A minibinder against a sulphohydrolase C-terminal domain

We began with a helical minibinder of 91 residues, which lay against its target by way of an N-terminal loop, its first three helices and a connecting loop. The target was an N-sulphoglucosamine sulphohydrolase C-terminal domain-containing protein from Protostomia, possibly just one domain of it. Every structure you will hear about, and every verdict on binding, came from computation rather than measurement.

The target's sequence was: MFPEPAIDTRAVFASHTHHEVTMYYPMRAVRTKRYKLIHNLNYKMPFPIDQDFYISPSFQDLLNRTQAKEPLNWYKTLEQYYYRDEWELFDLKKDADELHNLVTVQSYQEVLSDLKKRLFDWQMVTSDPWLCAPGGILEATGRFKKHPQCLPLHNLH

The starting binder's sequence was: RPLFPSPGEQVFLLFSYRASLPPAQARQHLGDLRPSPKFQEAFLDFVRRAPSVEYARRLARVLEETFREAGYDGEDFRRFIRRIERALRER

In silico complex, binder last:
Amino acid sequence: MFPEPAIDTRAVFASHTHHEVTMYYPMRAVRTKRYKLIHNLNYKMPFPIDQDFYISPSFQDLLNRTQAKEPLNWYKTLEQYYYRDEWELFDLKKDADELHNLVTVQSYQEVLSDLKKRLFDWQMVTSDPWLCAPGGILEATGRFKKHPQCLPLHNLH
Amino acid sequence: RPLFPSPGEQVFLLFSYRASLPPAQARQHLGDLRPSPKFQEAFLDFVRRAPSVEYARRLARVLEETFREAGYDGEDFRRFIRRIERALRER
Repeated sequence: MFPEPAIDTRAVFASHTHHEVTMYYPMRAVRTKRYKLIHNLNYKMPFPIDQDFYISPSFQDLLNRTQAKEPLNWYKTLEQYYYRDEWELFDLKKDADELHNLVTVQSYQEVLSDLKKRLFDWQMVTSDPWLCAPGGILEATGRFKKHPQCLPLHNLH
Repeated sequence: RPLFPSPGEQVFLLFSYRASLPPAQARQHLGDLRPSPKFQEAFLDFVRRAPSVEYARRLARVLEETFREAGYDGEDFRRFIRRIERALRER
């Protein structure tokens, strides 16, 4: 029997910022083999939906069933699709469909802290201005080039 | 406020959100707002499918005011407004 490594050191990073207004939902994510951490930077707004999917008979049936409070044959609810937490942590081994956000679960706080650090480090290395969002913006140009800083958005005029 | 917005309705939620932000934050979060062909088709679909004509007409009025205030008053924009008005009449 060959044991799996005790620590999964490999990580994959994803960045999504879309310019088209109907699909705007900036996201940053880090995923290891087992865990996925997502930062939803526009979480106060409903998650966007593609127009072609929205008008499809399949999606319209989900809408009608949800309004009638009938059972869905979908793995999530419309509430789960449209309304997401600022931070989402998933255990992909136990929850492949990403239905149970673990960010408030005590036993996952070390994983959460580790993945937040990995995501922060990646955003620093790539000079991602979204590192400091939603409350600020990363300034990494001009006088800040050697020492990038998060500046409050109210003072960035 | 719709609980499960269409793509056409989503844009008005973003307008309200953008208007509530300081200018620097608005520039970071929302980028270039424009009546692209994709947005125009999504909004026309909303007008055709909305549960009430009054609701669709109110959002169309907000859309027109928002884009005029942003400086969109060229022929392409006026053509889009005429398409909206036609879709409302055909309800």

In the opening loop, the binder's Phe4 nestled among the target's Leu63, Thr66, Leu78, Glu79, Tyr82 and Tyr83, while the backbones of Leu3 and Pro5 made hydrogen bonds to target Tyr83 and Tyr82. The first helix ran past the target's Tyr54, Pro46, Met45 and Val21. The second reached target Tyr24, Trp130 and Pro134, and the following loop and third helix met target Glu20 and Val21. Each round started from the running best and was compared with it.

In round one we tried Ser6→Asn with Gly8→Ser. This variant was predicted to bind far less avidly than the running best, and no reliable complex could be modelled. The binder's Ser6 had rested against target Tyr54, while Gly8, early in the first helix, had no lasting contact. Both replacements added bulk near the turn from loop into helix, so crowding was a possibility, though neither could be singled out.

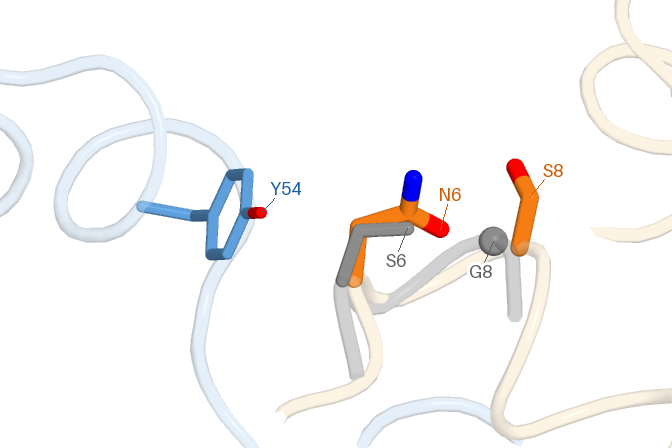
Ser6→Asn and Gly8→Ser near target Tyr54, with old side chains in gray, new ones in orange and target residues in blue. The close-ups each come from a single predicted structure, whose polar contacts are dashed; the discussion ignores those that don't recur across predictions.

Round two paired Leu3→Val with Pro7→Arg. These replacements sharply reduced predicted affinity, again leaving the binder without a dependable placement. Leu3 had touched target Tyr83, and Pro7 had fitted among target Thr22, Ile49, Gln51 and Tyr54. Proline suits the start of a helix and offers a compact, nonpolar ring. Long, charged arginine may have fitted that niche badly, but the valine could have contributed too.

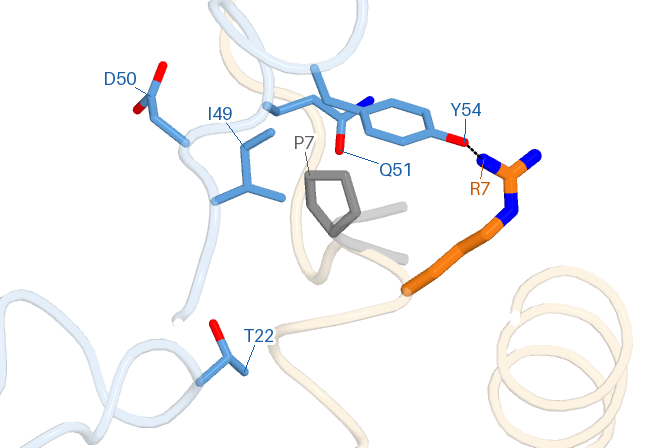
Pro7→Arg beside target Thr22, Ile49, Asp50, Gln51 and Tyr54.

Round three brought Pro23→His and Glu90→Arg. The model suggested that they left affinity higher than before, and this became the running best. Neither original residue had a lasting contact. His23, in the second helix, now leaned on target Leu151, while Arg90, in the last helix, stayed clear of the target. The binder also shifted: His29 gained target Pro129 and Ala42 gained target Gln51, whereas Leu14 left target Met45 and Gln25 left target Pro134 and Leu153. The new histidine contact may have helped, but the credit belonged to the pair.

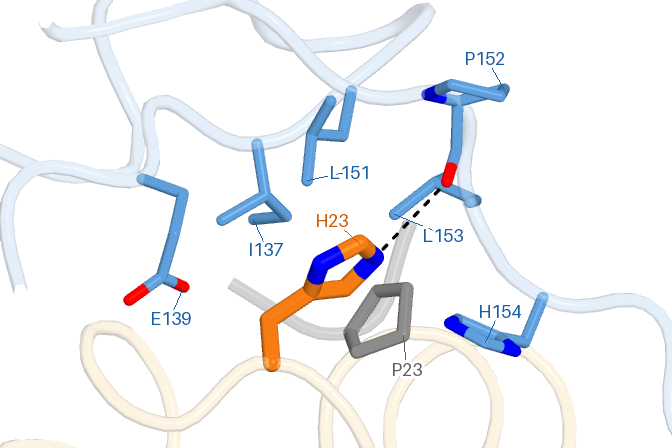
Pro23→His near target Ile137, Glu139, Leu151 and Leu153, with the old binder laid onto the new pose.

In round four we made Pro5→Val and Arg18→Lys. Their computed effect on binding was strongly unfavorable, and no convincing complex emerged. The binder's Pro5 had lain against target Pro46 and Tyr82, with its backbone hydrogen-bonded to that tyrosine. Arg18, in the first helix, had no regular partner. I would suspect the loss of the proline, whose ring could both stiffen the loop and sit against an aromatic face, but it was not tested alone.

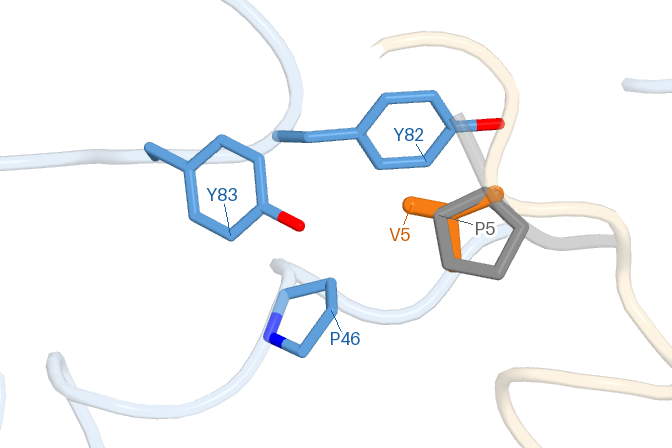
Pro5→Val beside target Pro46, Tyr82 and Tyr83.

Round five combined Pro7→Ser and Gln25→Leu. With these replacements, the predicted interaction was severely undermined, and the binder's position became uncertain. Pro7 had been touching target Ile49, Gln51 and Tyr54, and Gln25, in the second helix, target Glu139. Small, polar serine had now fared no better than large arginine at position 7. That suggested a need for the proline ring itself, although each had come with a second change.

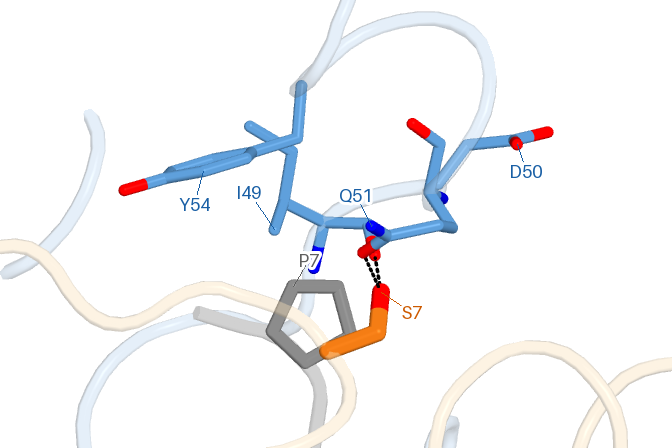
Pro7→Ser beside target Ile49, Asp50, Gln51 and Tyr54.

Round six tested Phe12→Tyr alone. This variant was expected to bind less avidly than the running best. Neither ring at this first-helix position kept a contact with the target, and the binder's Phe15 actually gained one with target Val21. The contacts did not explain the loss; perhaps the added hydroxyl sat poorly within the binder itself.

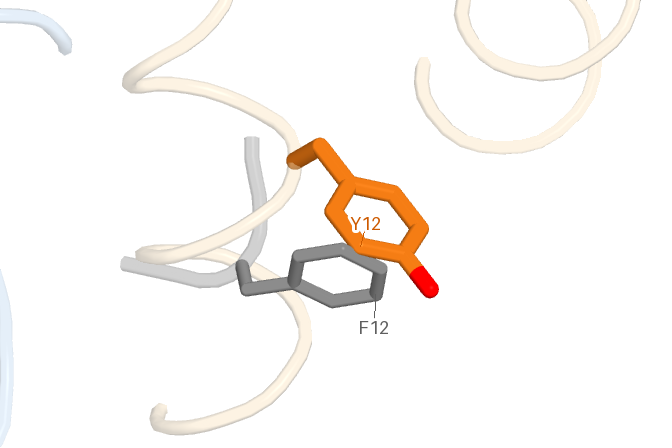
Phe12→Tyr, with no target residue close enough to be drawn.

Round seven was Gln10→Met. The replacement greatly reduced predicted affinity for the target. From the first helix, Gln10 had made a hydrogen bond to the backbone of target Pro46 and touched target Pro48. Methionine, which has no amide to offer, simply rested against Pro46, while the binder's Leu14 recovered target Met45. Giving up both the hydrogen bond and the Pro48 contact may have been more than this position could afford.

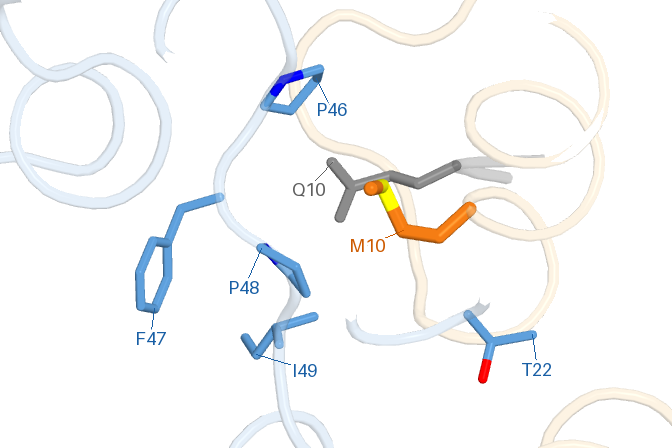
Gln10→Met near target Thr22, Pro46, Phe47, Pro48 and Ile49.

In round eight we tried Arg18→Trp. The model suggested that it left affinity far higher than before, and we carried it forward as the running best. Where arginine had found no regular partner, tryptophan lay against target Tyr24. The binder shifted, bringing Val11 to target Thr22, Leu14 to target Met45 and Phe15 to target Val21. In exchange, Leu14 left target Val21, His29 left target Pro129 and Leu30 left target Tyr24. As this was a lone replacement, the gain was the tryptophan's. Its broad aromatic surface probably suited the tyrosine and helped seat the first helix.

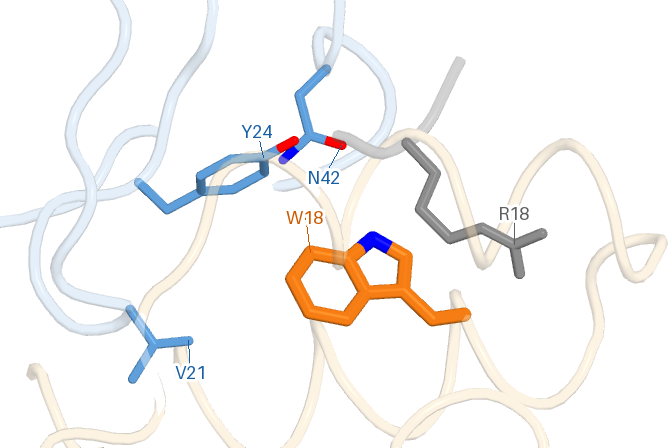
Arg18→Trp near target Val21, Tyr24 and Asn42, with the old binder laid onto the new pose.

Round nine joined Phe4→Tyr with Leu33→Met. Their computed effect on binding was essentially nil, so we kept the running best. Tyr4 held the phenylalanine's pocket, apart from target Glu79. Met33, in the loop after the second helix, kept the leucine's contacts with target His19, Val21 and Tyr24 but lost Glu20. Nearby, the binder's Asp32 gained a hydrogen bond to target Tyr24, and Arg34 traded its backbone-to-backbone bond with target His19 for another hydrogen bond to that residue. Both sites seemed to accept a side chain of similar size and character.

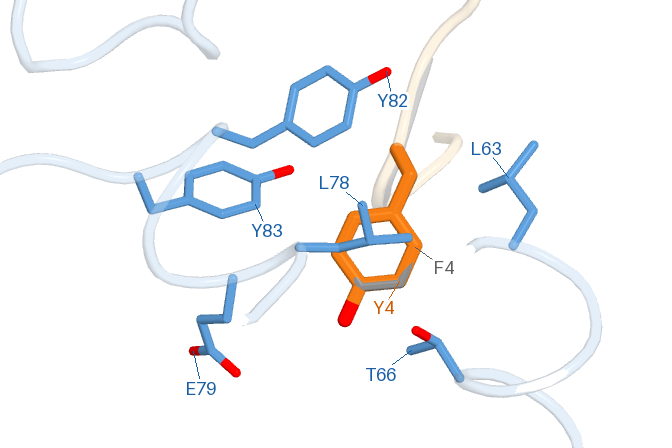
Phe4→Tyr among target Leu63, Thr66, Leu78, Glu79, Tyr82 and Tyr83.

Round ten introduced Leu3→Met and Gln10→Leu. The predicted interaction was largely undisturbed, and the running best stood. Met3 kept the hydrogen bond to target Tyr83, as you might expect for a bond made by the backbone. Leu10 gave up the glutamine's hydrogen bond but touched both target Pro46 and Pro48, while the binder's Phe15 lost target Val21. So that bond was dispensable here. Leucine may have covered the prolines better than methionine had in round seven, though the surrounding design also differed.

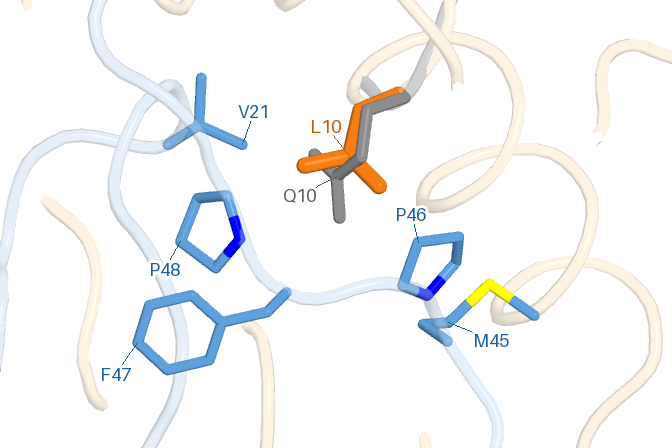
Gln10→Leu near target Val21, Met45, Pro46, Phe47 and Pro48.

Round eleven tested Gln25→Ile. The variant was predicted to bind much less avidly than the running best. In the design carrying Trp18, Gln25 was once more hydrogen-bonded to the backbone of target Pro134 and touching target Leu153. Isoleucine did neither and only grazed target Glu139. Losing hold of that patch may have mattered in this arrangement, although round three had improved while shedding the same contacts.

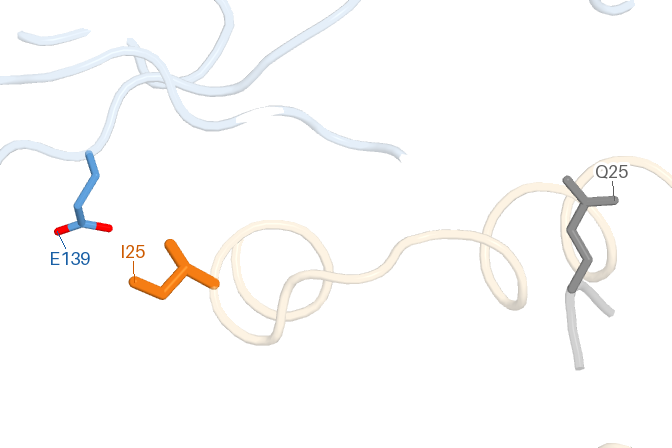
Gln25→Ile near target Glu139, with the old binder laid onto the new pose.

In round twelve we made Gln25→Val and Ser36→Gln. Together they were about neutral for predicted affinity, and neither was carried forward. Valine also lacked the bond to target Pro134, but it stayed against target Leu153 and added Ile137, so nonpolar contact may have compensated. Why the slightly larger isoleucine had not done likewise was unclear. In the binder's loop, Gln36 lost the serine's hydrogen bond to target Glu20, while Asp32 gained one to target Tyr24.

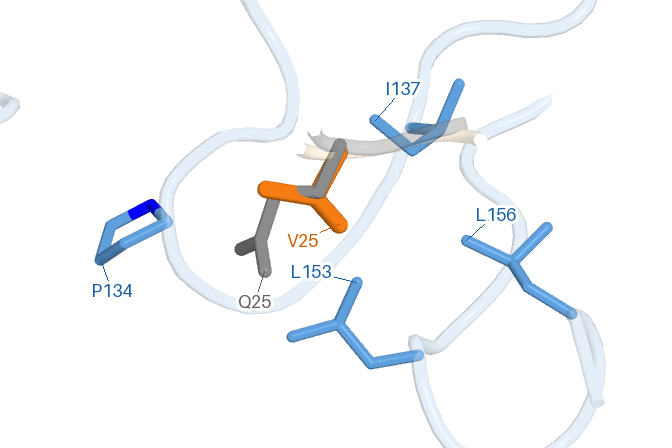
Gln25→Val near target Pro134, Ile137, Leu153 and Leu156.

Round thirteen paired Gln25→Glu with Arg34→Tyr. The model suggested that affinity remained about where it was, and the running best stayed. Glu25 exchanged the contacts with target Pro134 and Leu153 for a hydrogen bond to the backbone of target Gly135, so, like valine, it kept a foothold on that patch. The binder's Tyr34 lost the arginine's close fit against target His19 but preserved the bond between their backbones, which probably mattered more than the side chain.

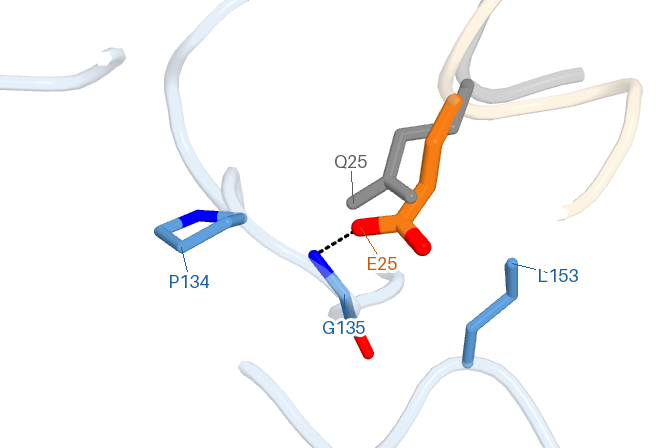
Gln25→Glu near target Pro134, Gly135 and Leu153.

Round fourteen was Val11→Ile. Its computed effect on binding was negligible, and we retained the valine. Both residues reached from the first helix to target Val21 and Thr22. Elsewhere, the binder's Gln10 gained a close contact with target Pro46 and Phe15 lost target Val21. The site apparently had room for the extra carbon without rewarding it.

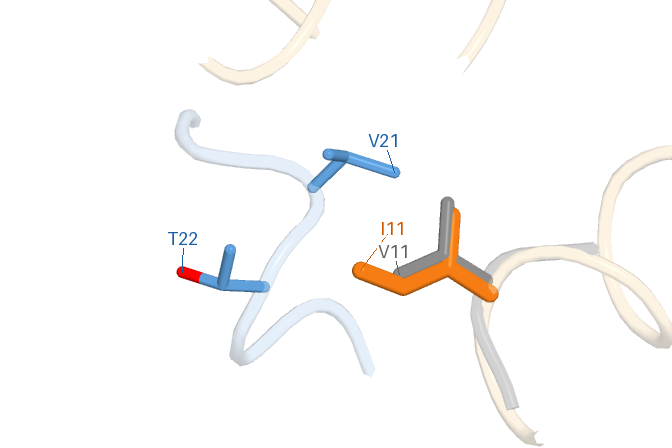
Val11→Ile beside target Val21 and Thr22.

Round fifteen combined Gln28→Val and Ser36→His. They badly undermined the predicted interaction, leaving no trustworthy model of the complex. From the second helix, Gln28 had made a hydrogen bond to the backbone of target Pro129 and rested on target Trp130, while Ser36 had bonded to target Glu20. Since the serine's bond had been given up without net harm in round twelve, suspicion fell on valine, which is short, nonpolar and less suited to helices. A poor fit for histidine remained possible.

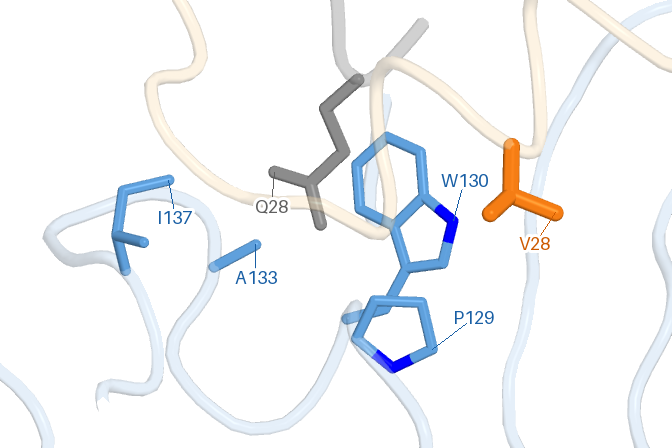
Gln28→Val near target Pro129, Trp130, Ala133 and Ile137, with the variant laid onto the earlier design's pose.

The best design overall was therefore the one from round eight, carrying Arg18→Trp, Pro23→His and Glu90→Arg. It was predicted to bind far better than the start, with a confidently modelled interface, although His23 no longer held a lasting contact in it.

Its sequence was: RPLFPSPGEQVFLLFSYWASLPHAQARQHLGDLRPSPKFQEAFLDFVRRAPSVEYARRLARVLEETFREAGYDGEDFRRFIRRIERALRRR

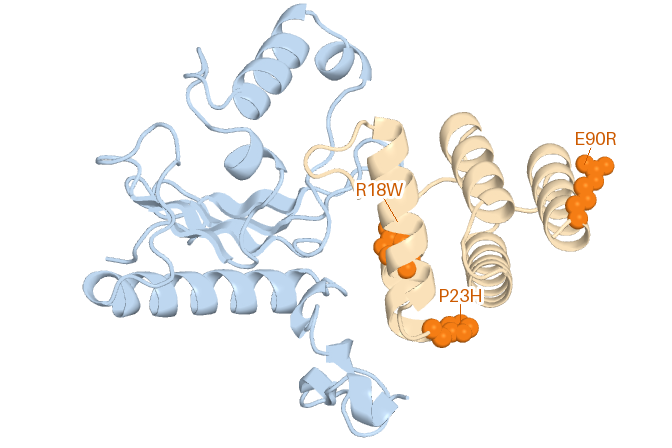
The whole final complex, with the target in pale blue, the binder in pale orange and the side chains that differ from the start as orange spheres.

So what did this target want from a binder? The predictions favored an aromatic ring at binder position 4, in the pocket around target Leu63, Leu78 and Tyr82, and keeping the prolines at 5 and 7 against target Tyr82 and Tyr54. Along the first helix, they favored glutamine or leucine at 10 beside target Pro46 and Pro48, a branched nonpolar residue at 11 against target Val21, and, most clearly, tryptophan at 18 against target Tyr24.

Further along, they favored a residue at binder position 25 that kept hold of the patch around target Pro134 and Leu153, retaining glutamine at 28 by target Pro129 and Trp130, and leucine or methionine at 33 against target Val21 and Tyr24. The binder's His29 and Asp32 also bridged target Tyr24 and Trp130, but were never varied. Positions 3 and 34 bonded through their backbones and allowed some latitude. The predictions argued against methionine at 10, tyrosine at 12 and isoleucine at 25 and, on the less certain evidence of paired replacements, against disturbing positions 5 through 8 or combining valine at 28 with histidine at 36.